Substitutions in a nanobody directed against a nucleotidyltransferase family protein

Target, a nucleotidyltransferase family protein from Alphaproteobacteria (possibly one domain of it): MTEAVSGRQQAHEPATLTNGRPRRHVRPSVLLERYRNEIRSIVTRHRGANPRVFGSVLRGTDTEDSDLDLLVDPGPGQRMTLFDLSAMFCEIEDLLQIPIDVQTTGGMPTRICEQIEREAQPV

Starting nanobody, numbered sequentially rather than by an antibody scheme: QVQLQESGGGLVQAGGSLRLSCAASGNISGIGFMGWYRQAPGKEREFVAGIDGEYTKYADSVKGRFTISRDNAKNTVYLQMNSLKPEDTAVYYCAALQGYRVRMYWGQGTQVTVSS

Predicted starting complex, target first:
């Protein structure tokens, strides 16, 4: 698994998300500015904490075809399950109407996790 | 890439039953969670049922009526839907999460219509 940085599928994404709703063609950085409080709320609601961005948004190279790459921790004293993550994915994708990736600190190989954590910026 | 293919949807009278299937193919290594979401016209997608290893979870609205199961040899998850109500009418989407690079994959959806 190669890219902690999003870049997969950046070209030629379908105009419609899998839920049948139109994909927005807006840079993820713009959506992050508009919806950062809602993203934080969704993350907290699903036993997560400390959402951060990495990838193209972090580097300032995101385009209207880019995904939003998020890193989240488990909430204090909490364990996030894959059920929590599925709900988090669904709600954030429905909010933003662009593809997202969510990485968790407990699910990454150590070396990749350390690099992303060092570079990632708070939502 | 993971591809998810749903089947088993259709039209059924209230009180009836349907069994949905979702087969995963492609690069399926490391799939943990598989589950079902549904979306009725004009509504947001909502969780229905999920399975992760031995653990299952159900939305309150379907508990006692729906059962999720998984056949690992076939990489297929099933949703047995009993005592169907018109409110269960929706497109049902299969979903899967893969690996520590937690990416969600969605099927194309299968329509379930429950007539009164």
């Amino acid at each position: 698994m190669t890219e902690a940085v999003s870049g997969r599928q950046q070209a030629h994404e379908p105009a419609t998300l899998t839920n049948g709703r139109p994909r927005r063609h807006v840079r993820p950085s713009v959506l992050l500015e508009r919806y950062r409080n809602e993203i934080r709320s969704i993350v907290t609601r699903h036993r997560g904490a400390n959402p951060r961005v990495f990838g193209s948004v972090l580097r300032g190279t995101d385009t209207e075809d880019s995904d939003l790459d998020l890193l989240v921790d488990p909430g204090p004293g909490q364990r996030m399950t894959l059920f929590d993550l599925s709900a988090m994915f669904c709600e954030i994708e429905d909010l933003l109407q662009i593809p997202i990736d969510v990485q968790t600190t407990g699910g990454m190989p150590t070396r990749i996790c350390e690099q992303i954590e060092r570079e990632a910026q708070p939502v | 890439q993971v591809q998810l293919q749903e089947s088993g949807g259709g039209l059924v009278q209230a009180g009836g039953s349907l069994r949905l299937s979702c087969a995963a193919s492609g690069n399926i290594s490391g799939i943990g969670f598989m589950g079902w979401y549904r979306q009725a016209p004009g509504k947001e997608r909502e969780f229905v049922a999920g399975i992760d290893g031995e653990y299952t979870k159900y939305a309150d609205s379907v508990k006692g009526r729906f059962t999720i199961s998984r056949d690992n040899a076939k990489n297929t998850v099933y949703l047995q839907m009993n005592s169907l109500k018109p409110e269960d009418t929706a497109v049902y989407y299969c979903a899967a999460l893969q690996g520590y690079r937690v990416r969600m994959y969605w099927g194309q959806g299968t329509q379930v219509t429950v007539s009164s």

All structures and binding effects reported here were predicted by computation, and none were measured.

Step 1. The p.Gly50Met + p.Leu97Gln variant was predicted to form a much looser complex than the baseline, the starting design, and could not be placed reliably on the target. Binder Leu97, in CDR3, had rested against target Leu82, Leu85, Ser86 and Phe89, a largely nonpolar helical surface that a polar amide probably suited poorly. Methionine also added bulk in CDR2, where Gly50 had only grazed target Phe83.

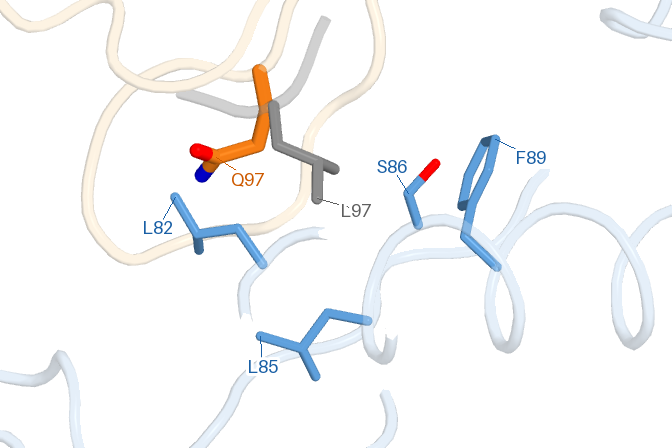
p.Leu97Gln beside target Leu82, Leu85, Ser86 and Phe89, with the old side chain gray, the new one orange and target residues blue. Each close-up shows one of several predicted models, with close polar atoms joined by dashes; the discussion ignores those that don't recur across predictions.

Step 2. Once p.Phe33Ile + p.Gly50Ile + p.Leu97Phe + p.Arg103Gly was introduced, the nanobody became a far weaker binder in the prediction, with no dependable binding mode. Binder Phe33, in CDR1, had covered target Leu82, Phe83 and Ser86. Positions 33 and 97 both stayed hydrophobic, so shape may have mattered, although the enlargement of Gly50 and the removal of the Arg103 side chain could also have been responsible.

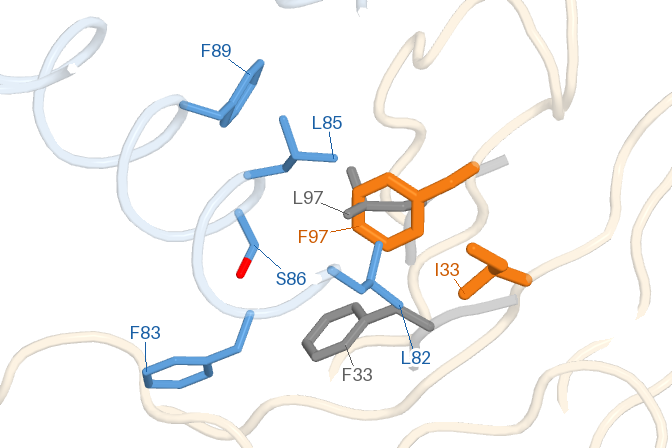
p.Leu97Phe and p.Phe33Ile with target Leu82, Phe83, Leu85, Ser86 and Phe89.

Step 3. For the p.Phe33Gly + p.Arg101His variant, the computed strength of binding fell. In CDR3, His101 formed a hydrogen bond to target Gln103, against which the arginine had lain. Gly33, however, gave up the ring's contacts with target Phe83 and Ser86 and scarcely reached Leu82. New contacts elsewhere, including binder Phe47 against target Phe83, apparently did not make up for the missing ring.

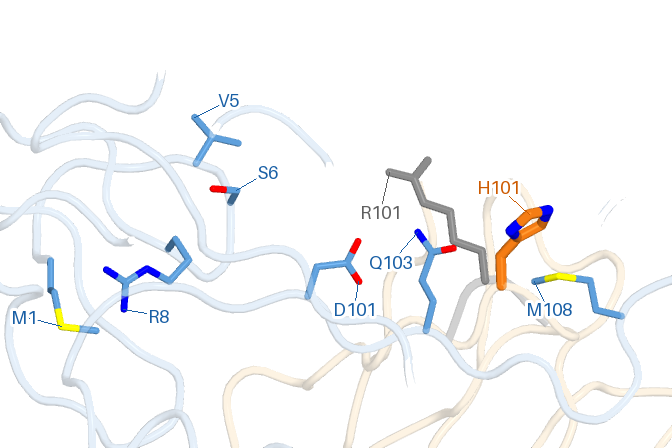
p.Arg101His near target Asp101, Gln103 and Met108.

Step 4. After p.Gly50Tyr + p.Arg103Pro, the binder was predicted to hold the target far more loosely than the baseline did, and its position was unresolved. Binder Arg103 had lain at the edge of target Asp67, Phe89 and Asp101. Proline removed a positive charge near these aspartates and constrained the CDR3 backbone, while tyrosine may have found no room at position 50.

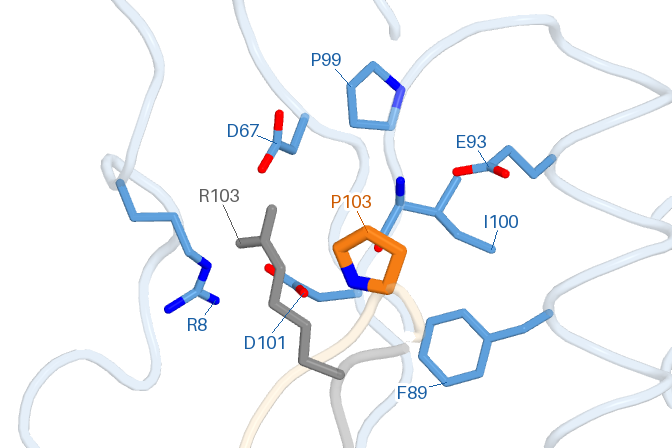
p.Arg103Pro, laid onto the baseline pose, near target Asp67, Phe89 and Asp101.

Step 5. Carrying p.Lys57Ile + p.Arg101Glu, the binder was expected to attach much less firmly, and no credible complex emerged. Binder Lys57, in CDR2, had lain against target Phe83, and Arg101 against target Gln103. Both positive charges were lost and a negative one was added, which may have been unfavorable with target Asp101 nearby.

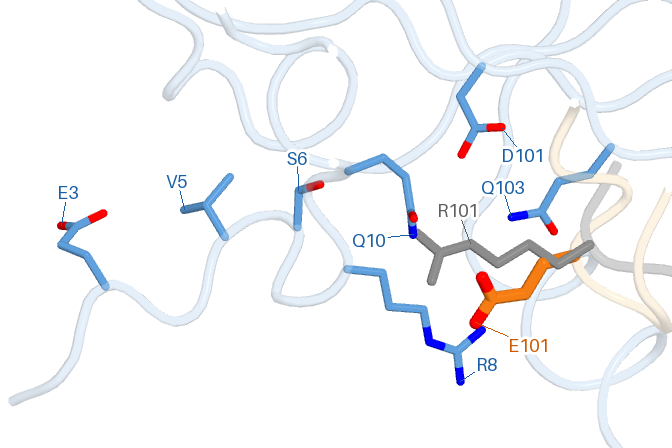
p.Arg101Glu near target Arg8, Asp101 and Gln103.

Step 6. The modelled complex with the p.Asp52Thr + p.Thr56Ile + p.Gly99Leu + p.Tyr100Pro variant was much weaker than the baseline complex, and its geometry was uncertain. Binder Asp52 had contacted target Leu82 and Phe83, and Tyr100 had covered target Gly107, Met108 and Pro109. Thr56 and Gly99 had made little or no contact. Changes in both CDR2 and CDR3 left the cause open.

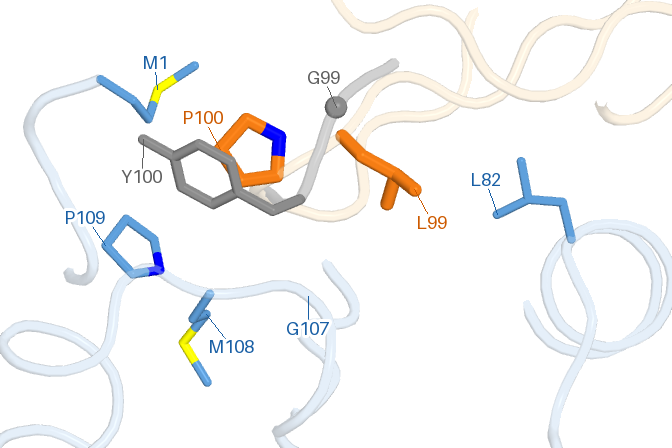
p.Tyr100Pro and p.Gly99Leu, laid onto the baseline pose, near target Leu82, Gly107, Met108 and Pro109.

Step 7. With p.Phe33Tyr + p.Tyr55Asn + p.Leu97Arg + p.Tyr100Phe introduced, the nanobody became a weaker predicted binder and shifted on the target. Tyr33 kept the phenylalanine's contacts, whereas Asn55 drew back from target Phe83. Arg97 reached the backbone of target Val102 but left Ser86 and Phe89, and Phe100 moved to target Thr81, Leu82, Leu85 and Thr104. Binder framework residue Tyr37 lost its hydrogen bonds to target Ser86 and Ala87, plausibly a costly part of the rearrangement.

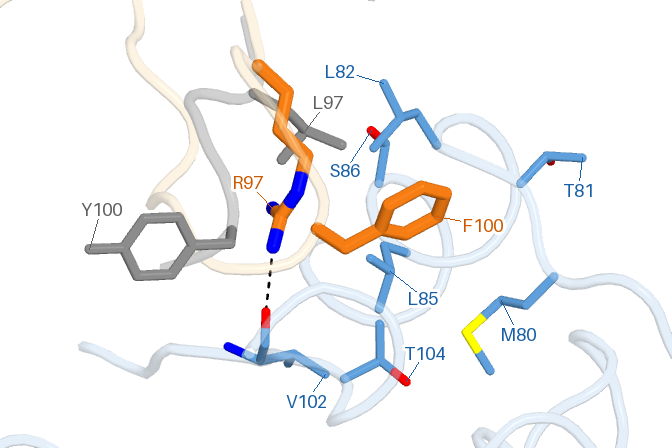
p.Tyr100Phe and p.Leu97Arg with target Thr81, Leu82, Leu85, Val102 and Thr104.

Step 8. Predicted binding strength declined for the p.Thr56Ser + p.Met104Phe variant. Ser56 remained marginal to target Phe83. In CDR3, Phe104 kept the methionine's contacts with target Ser86 and Phe89 and added Cys90, but binder Tyr37 lost its hydrogen bonds to the backbone of target Ser86 and Ala87. The rigid ring may have crowded this part of the helix, outweighing contacts gained elsewhere.

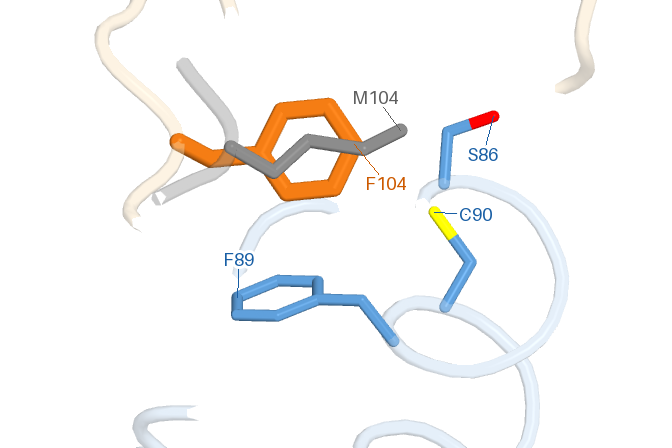
p.Met104Phe against target Ser86, Phe89 and Cys90.

Step 9. After p.Phe33Leu + p.Thr56Val + p.Leu97His + p.Tyr100Phe, the computed hold on the target was far looser than the baseline's, and no arrangement could be trusted. The substitutions at 56 and 100 were chemically modest. Removing the ring at 33 and placing a polar ring at 97, both facing target Leu82 and Ser86, seemed likelier causes.

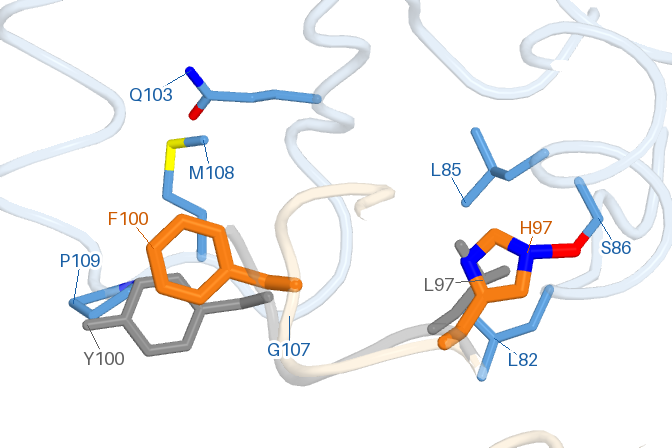
p.Tyr100Phe and p.Leu97His with target Leu82, Leu85, Ser86 and Gly107 to Pro109.

Step 10. Carrying p.Ile51Thr + p.Tyr55Phe, the binder was predicted to attach about as firmly as the baseline, which was retained. Position 51 stayed at the fringe of target Phe83, and Phe55 touched that residue more lightly than the tyrosine had, while binder Phe47 gained contact with it. The tyrosine hydroxyl appeared dispensable.

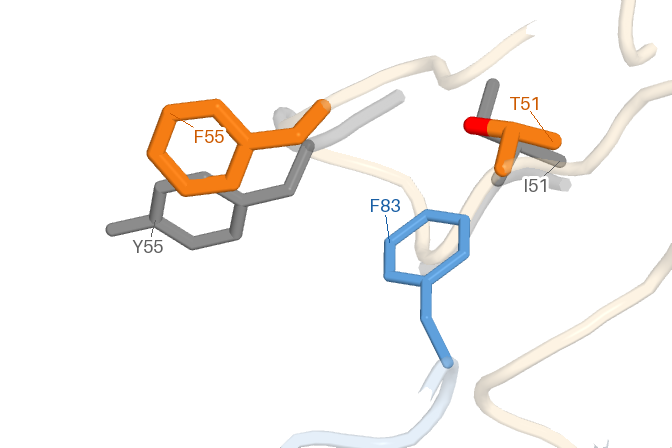
p.Tyr55Phe and p.Ile51Thr beside target Phe83.

Step 11. The p.Gly32Ala + p.Phe33Ile + p.Thr56Pro + p.Lys57Glu variant gave a predicted complex far looser than the baseline's, with no settled orientation. Binder Gly32 and Thr56 had only brushed the target. Phe33 and Lys57 had both lain against target Phe83, so losing the ring and reversing the charge were plausible causes, as was distortion of CDR2 by proline.

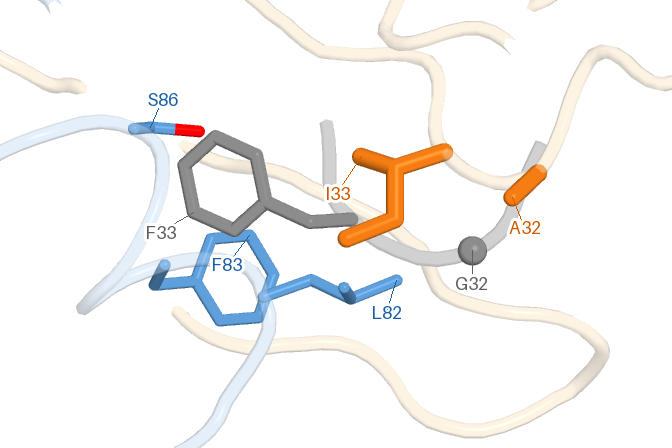
p.Phe33Ile and p.Gly32Ala near target Leu82, Phe83 and Ser86.

Step 12. Once p.Tyr55Asn + p.Arg103Lys was introduced, the nanobody was predicted to be neither appreciably tighter nor weaker, and the baseline stood. Asn55 still contacted target Phe83, suggesting that this position did not need a ring. Lys103 preserved the positive charge and formed a salt bridge with target Asp101, which the arginine had only approached, without evident net benefit.

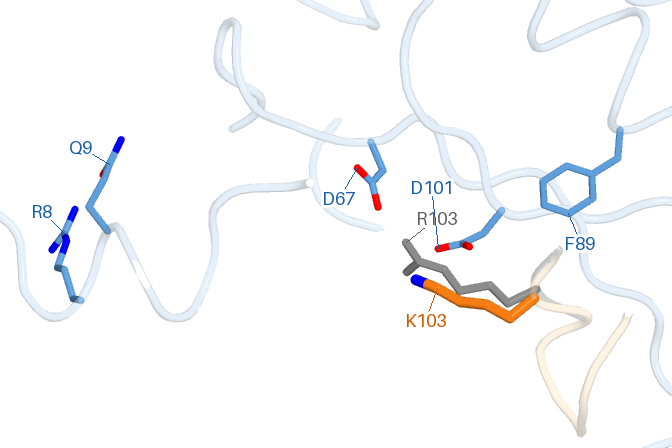
p.Arg103Lys near target Asp67, Phe89 and Asp101.

Step 13. For the p.Phe33Met + p.Lys57Met + p.Leu97Thr + p.Val102Leu variant, modelled binding strength dropped sharply, and the nanobody had no reliable placement. Binder Val102 had contacted target Leu85 and Phe89, and leucine conserved its nonpolar character. The other substitutions removed a ring and a charge beside target Phe83 and shortened position 97, probably leaving the helix less well covered.

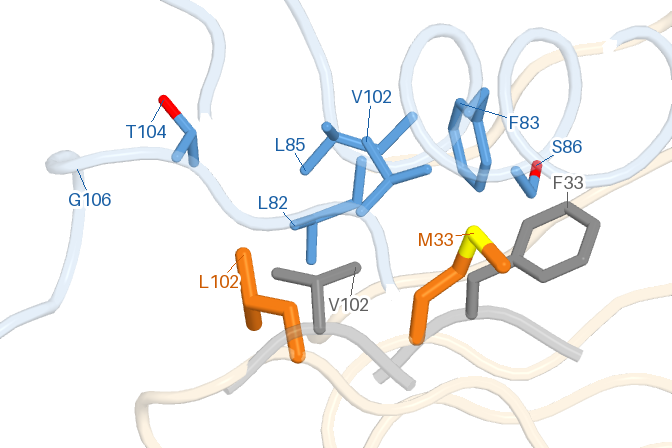
p.Val102Leu and p.Phe33Met with target Leu82, Phe83, Leu85, Ser86 and Val102.

Step 14. After p.Gly32Ala + p.Phe33Ile + p.Asp52Pro + p.Met104Trp, the binder was expected to hold on much more loosely than the baseline, and its docking was indeterminate. Binder Phe33 and Asp52, both in contact with target Leu82 and Phe83, were replaced together. Tryptophan also brought more bulk toward target Ser86 and Phe89 than the phenylalanine of step 8. Any of these could have contributed.

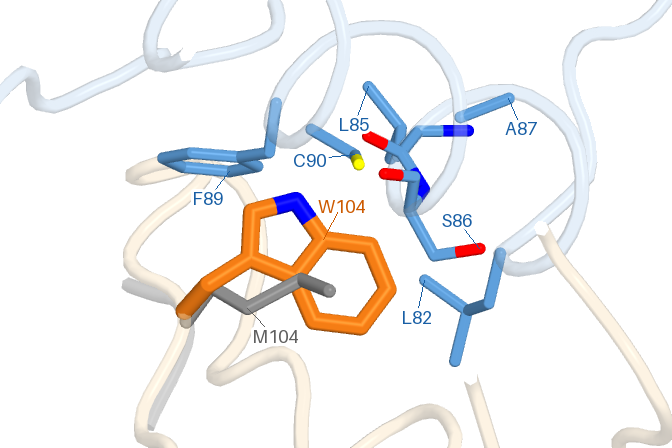
p.Met104Trp, laid onto the baseline pose, near target Ser86, Phe89 and Cys90.

Step 15. Carrying p.Lys57Phe + p.Tyr100Glu, the binder was computed to attach far less firmly, without a well-defined complex. Glutamate put a charge where the tyrosine had met the uncharged target residues Gly107 to Pro109. Position 57 again lost its positive charge, which can interact favorably with an aromatic ring such as that of target Phe83. The two effects could not be separated.

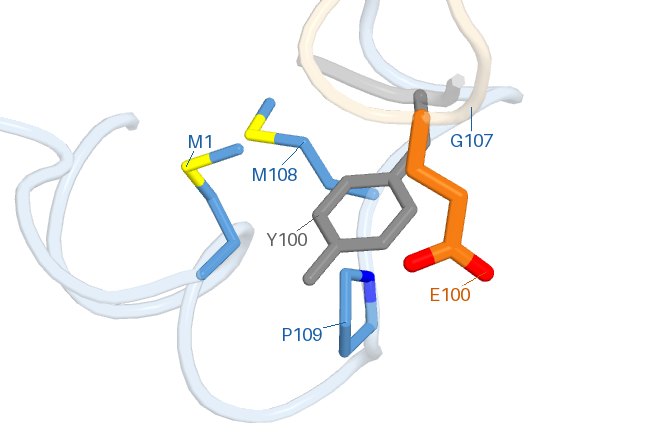
p.Tyr100Glu, laid onto the baseline pose, near target Gly107, Met108 and Pro109.

Step 16. The complex with the p.Tyr55Asp + p.Met104Gln variant was predicted to be tighter than the baseline complex. Asp55 maintained contact with target Phe83. Gln104 kept the methionine's contacts with target Ser86 and Phe89 and added hydrogen bonds to the side chain and backbone of Ser86. A slender side chain with an amide tip probably suited this polar spot on the helix, although it was not tested alone. The gain came despite binder Arg45 nearing the like-charged target Arg21. This variant became the baseline.

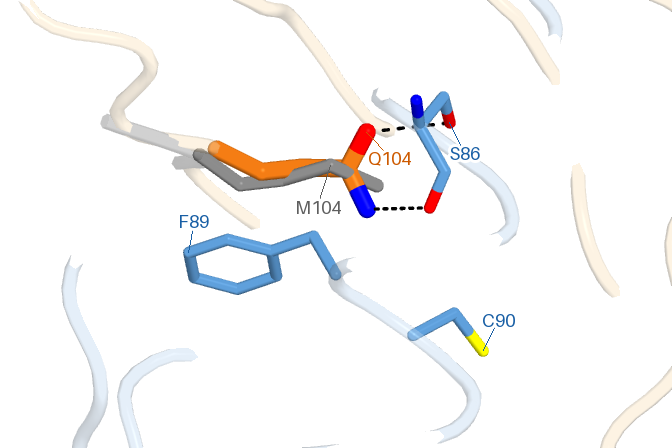
p.Met104Gln against target Ser86, Phe89 and Cys90.

Step 17. With p.Phe33Leu + p.Asp52Gln + p.Asp55Lys + p.Thr56Asn introduced, the nanobody became a much weaker predicted binder than the new baseline and could not be positioned with confidence. All four binder residues had bordered target Phe83, with Phe33 and Asp52 also meeting Leu82. Loss of the ring and both CDR2 negative charges may have disrupted the fit around that pair.

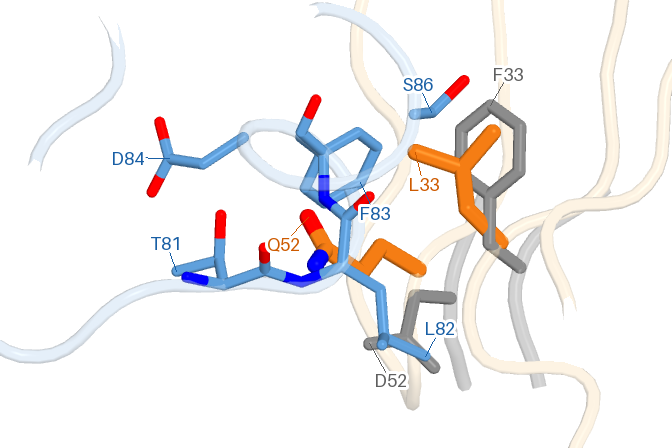
p.Asp52Gln and p.Phe33Leu, laid onto the baseline pose, near target Leu82, Phe83 and Ser86.

Step 18. For the p.Glu54Asp + p.Lys57Arg + p.Gly99Leu + p.Val102Ile variant, predicted binding strength stayed about level, and the baseline was kept. Asp54 remained off the interface, and Arg57 preserved both the charge and the contact with target Phe83. Leu99 newly reached target Leu82. Ile102 kept target Leu85 and added Phe89, but lost the backbone hydrogen bond that binder Val102 made with target Val102 in this baseline. Gains and losses may have cancelled.

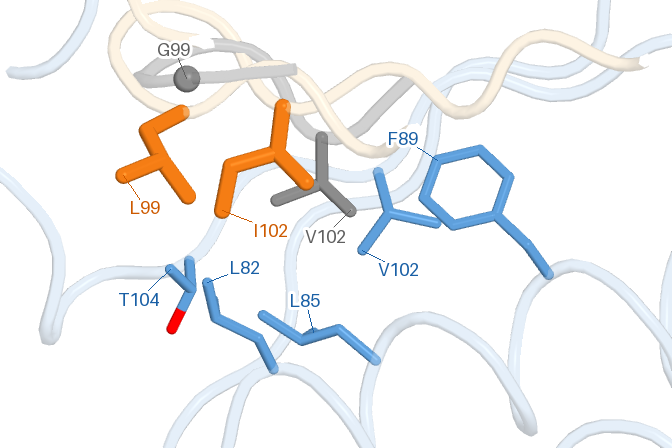
p.Val102Ile and p.Gly99Leu with target Leu82, Leu85, Phe89 and Val102.

Step 19. After p.Gly32Lys + p.Thr56Ile + p.Tyr100Pro + p.Val102Leu, the binder was predicted to hold the target more tightly than the baseline did. Lys32 lay against target Leu82, which glycine had hardly reached. Leu102 gave up the backbone hydrogen bond but fitted against target Leu85, Phe89 and Val102, and binder Phe47 met target Phe83. Ile56 stayed peripheral, and Pro100 only skimmed target Gln103 and Gly107. Wider nonpolar contact probably explained the gain, though no substitution was isolated. All four were carried forward. Their tolerance here, with that of Leu99 in step 18, pointed to p.Asp52Thr as the likeliest liability in step 6, albeit on a different baseline.

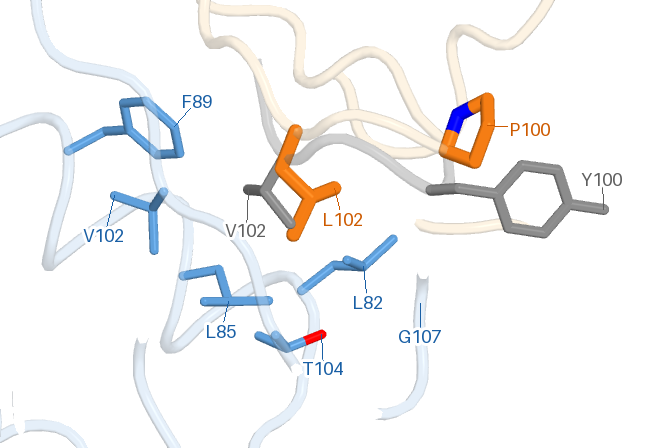
p.Val102Leu and p.Tyr100Pro with target Leu85, Phe89, Val102 and Gly107.

The best design overall was that of step 19, carrying p.Gly32Lys + p.Tyr55Asp + p.Thr56Ile + p.Tyr100Pro + p.Val102Leu + p.Met104Gln. It was predicted to bind far better than the starting design, through a confidently modelled interface.

Final sequence: QVQLQESGGGLVQAGGSLRLSCAASGNISGIKFMGWYRQAPGKEREFVAGIDGEDIKYADSVKGRFTISRDNAKNTVYLQMNSLKPEDTAVYYCAALQGPRLRQYWGQGTQVTVSS

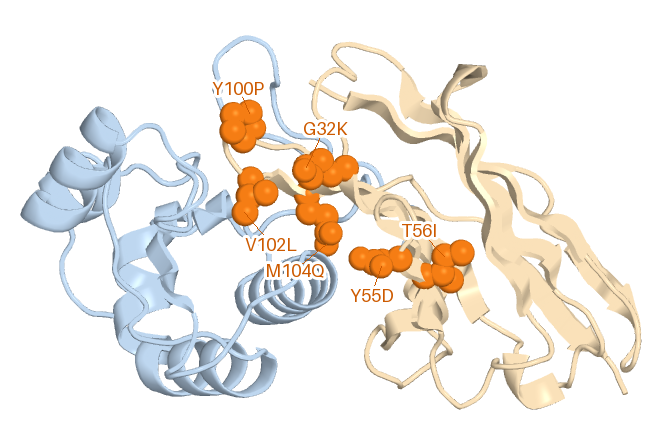
The whole final complex, with the target pale blue, the binder pale orange and side chains that differ from the start shown as orange spheres.

The predictions favored a binder that covered the target's helical surface from Leu82 to Asp94. Its nonpolar residues Leu82, Phe83, Leu85 and Phe89 were best served by phenylalanine at binder position 33 and leucine at 97 and 102, supported by Lys32, Phe47 and Asp52. Target Ser86 suited hydrogen-bonding partners, namely binder Tyr37 and Gln104. A positive side chain was favored at binder position 57, beside target Phe83, and at 103, where arginine finally formed salt bridges with target Asp67 and Asp101. In the framework, which was never varied, binder Arg45 paired with target Asp94, and Trp106 hydrogen-bonded to target Thr18 and Glu93.

Binder positions 55, 56 and 100 appeared more permissive, and none needed an aromatic ring. The predictions argued against replacing binder Phe33, Asp52 or Leu97, enlarging Gly50, removing the positive charge at 57 or 103, placing a bulky ring at 104, or disturbing the hydrogen bonds from Tyr37. Because every step combined substitutions, these preferences were inferred from recurring patterns rather than established one residue at a time.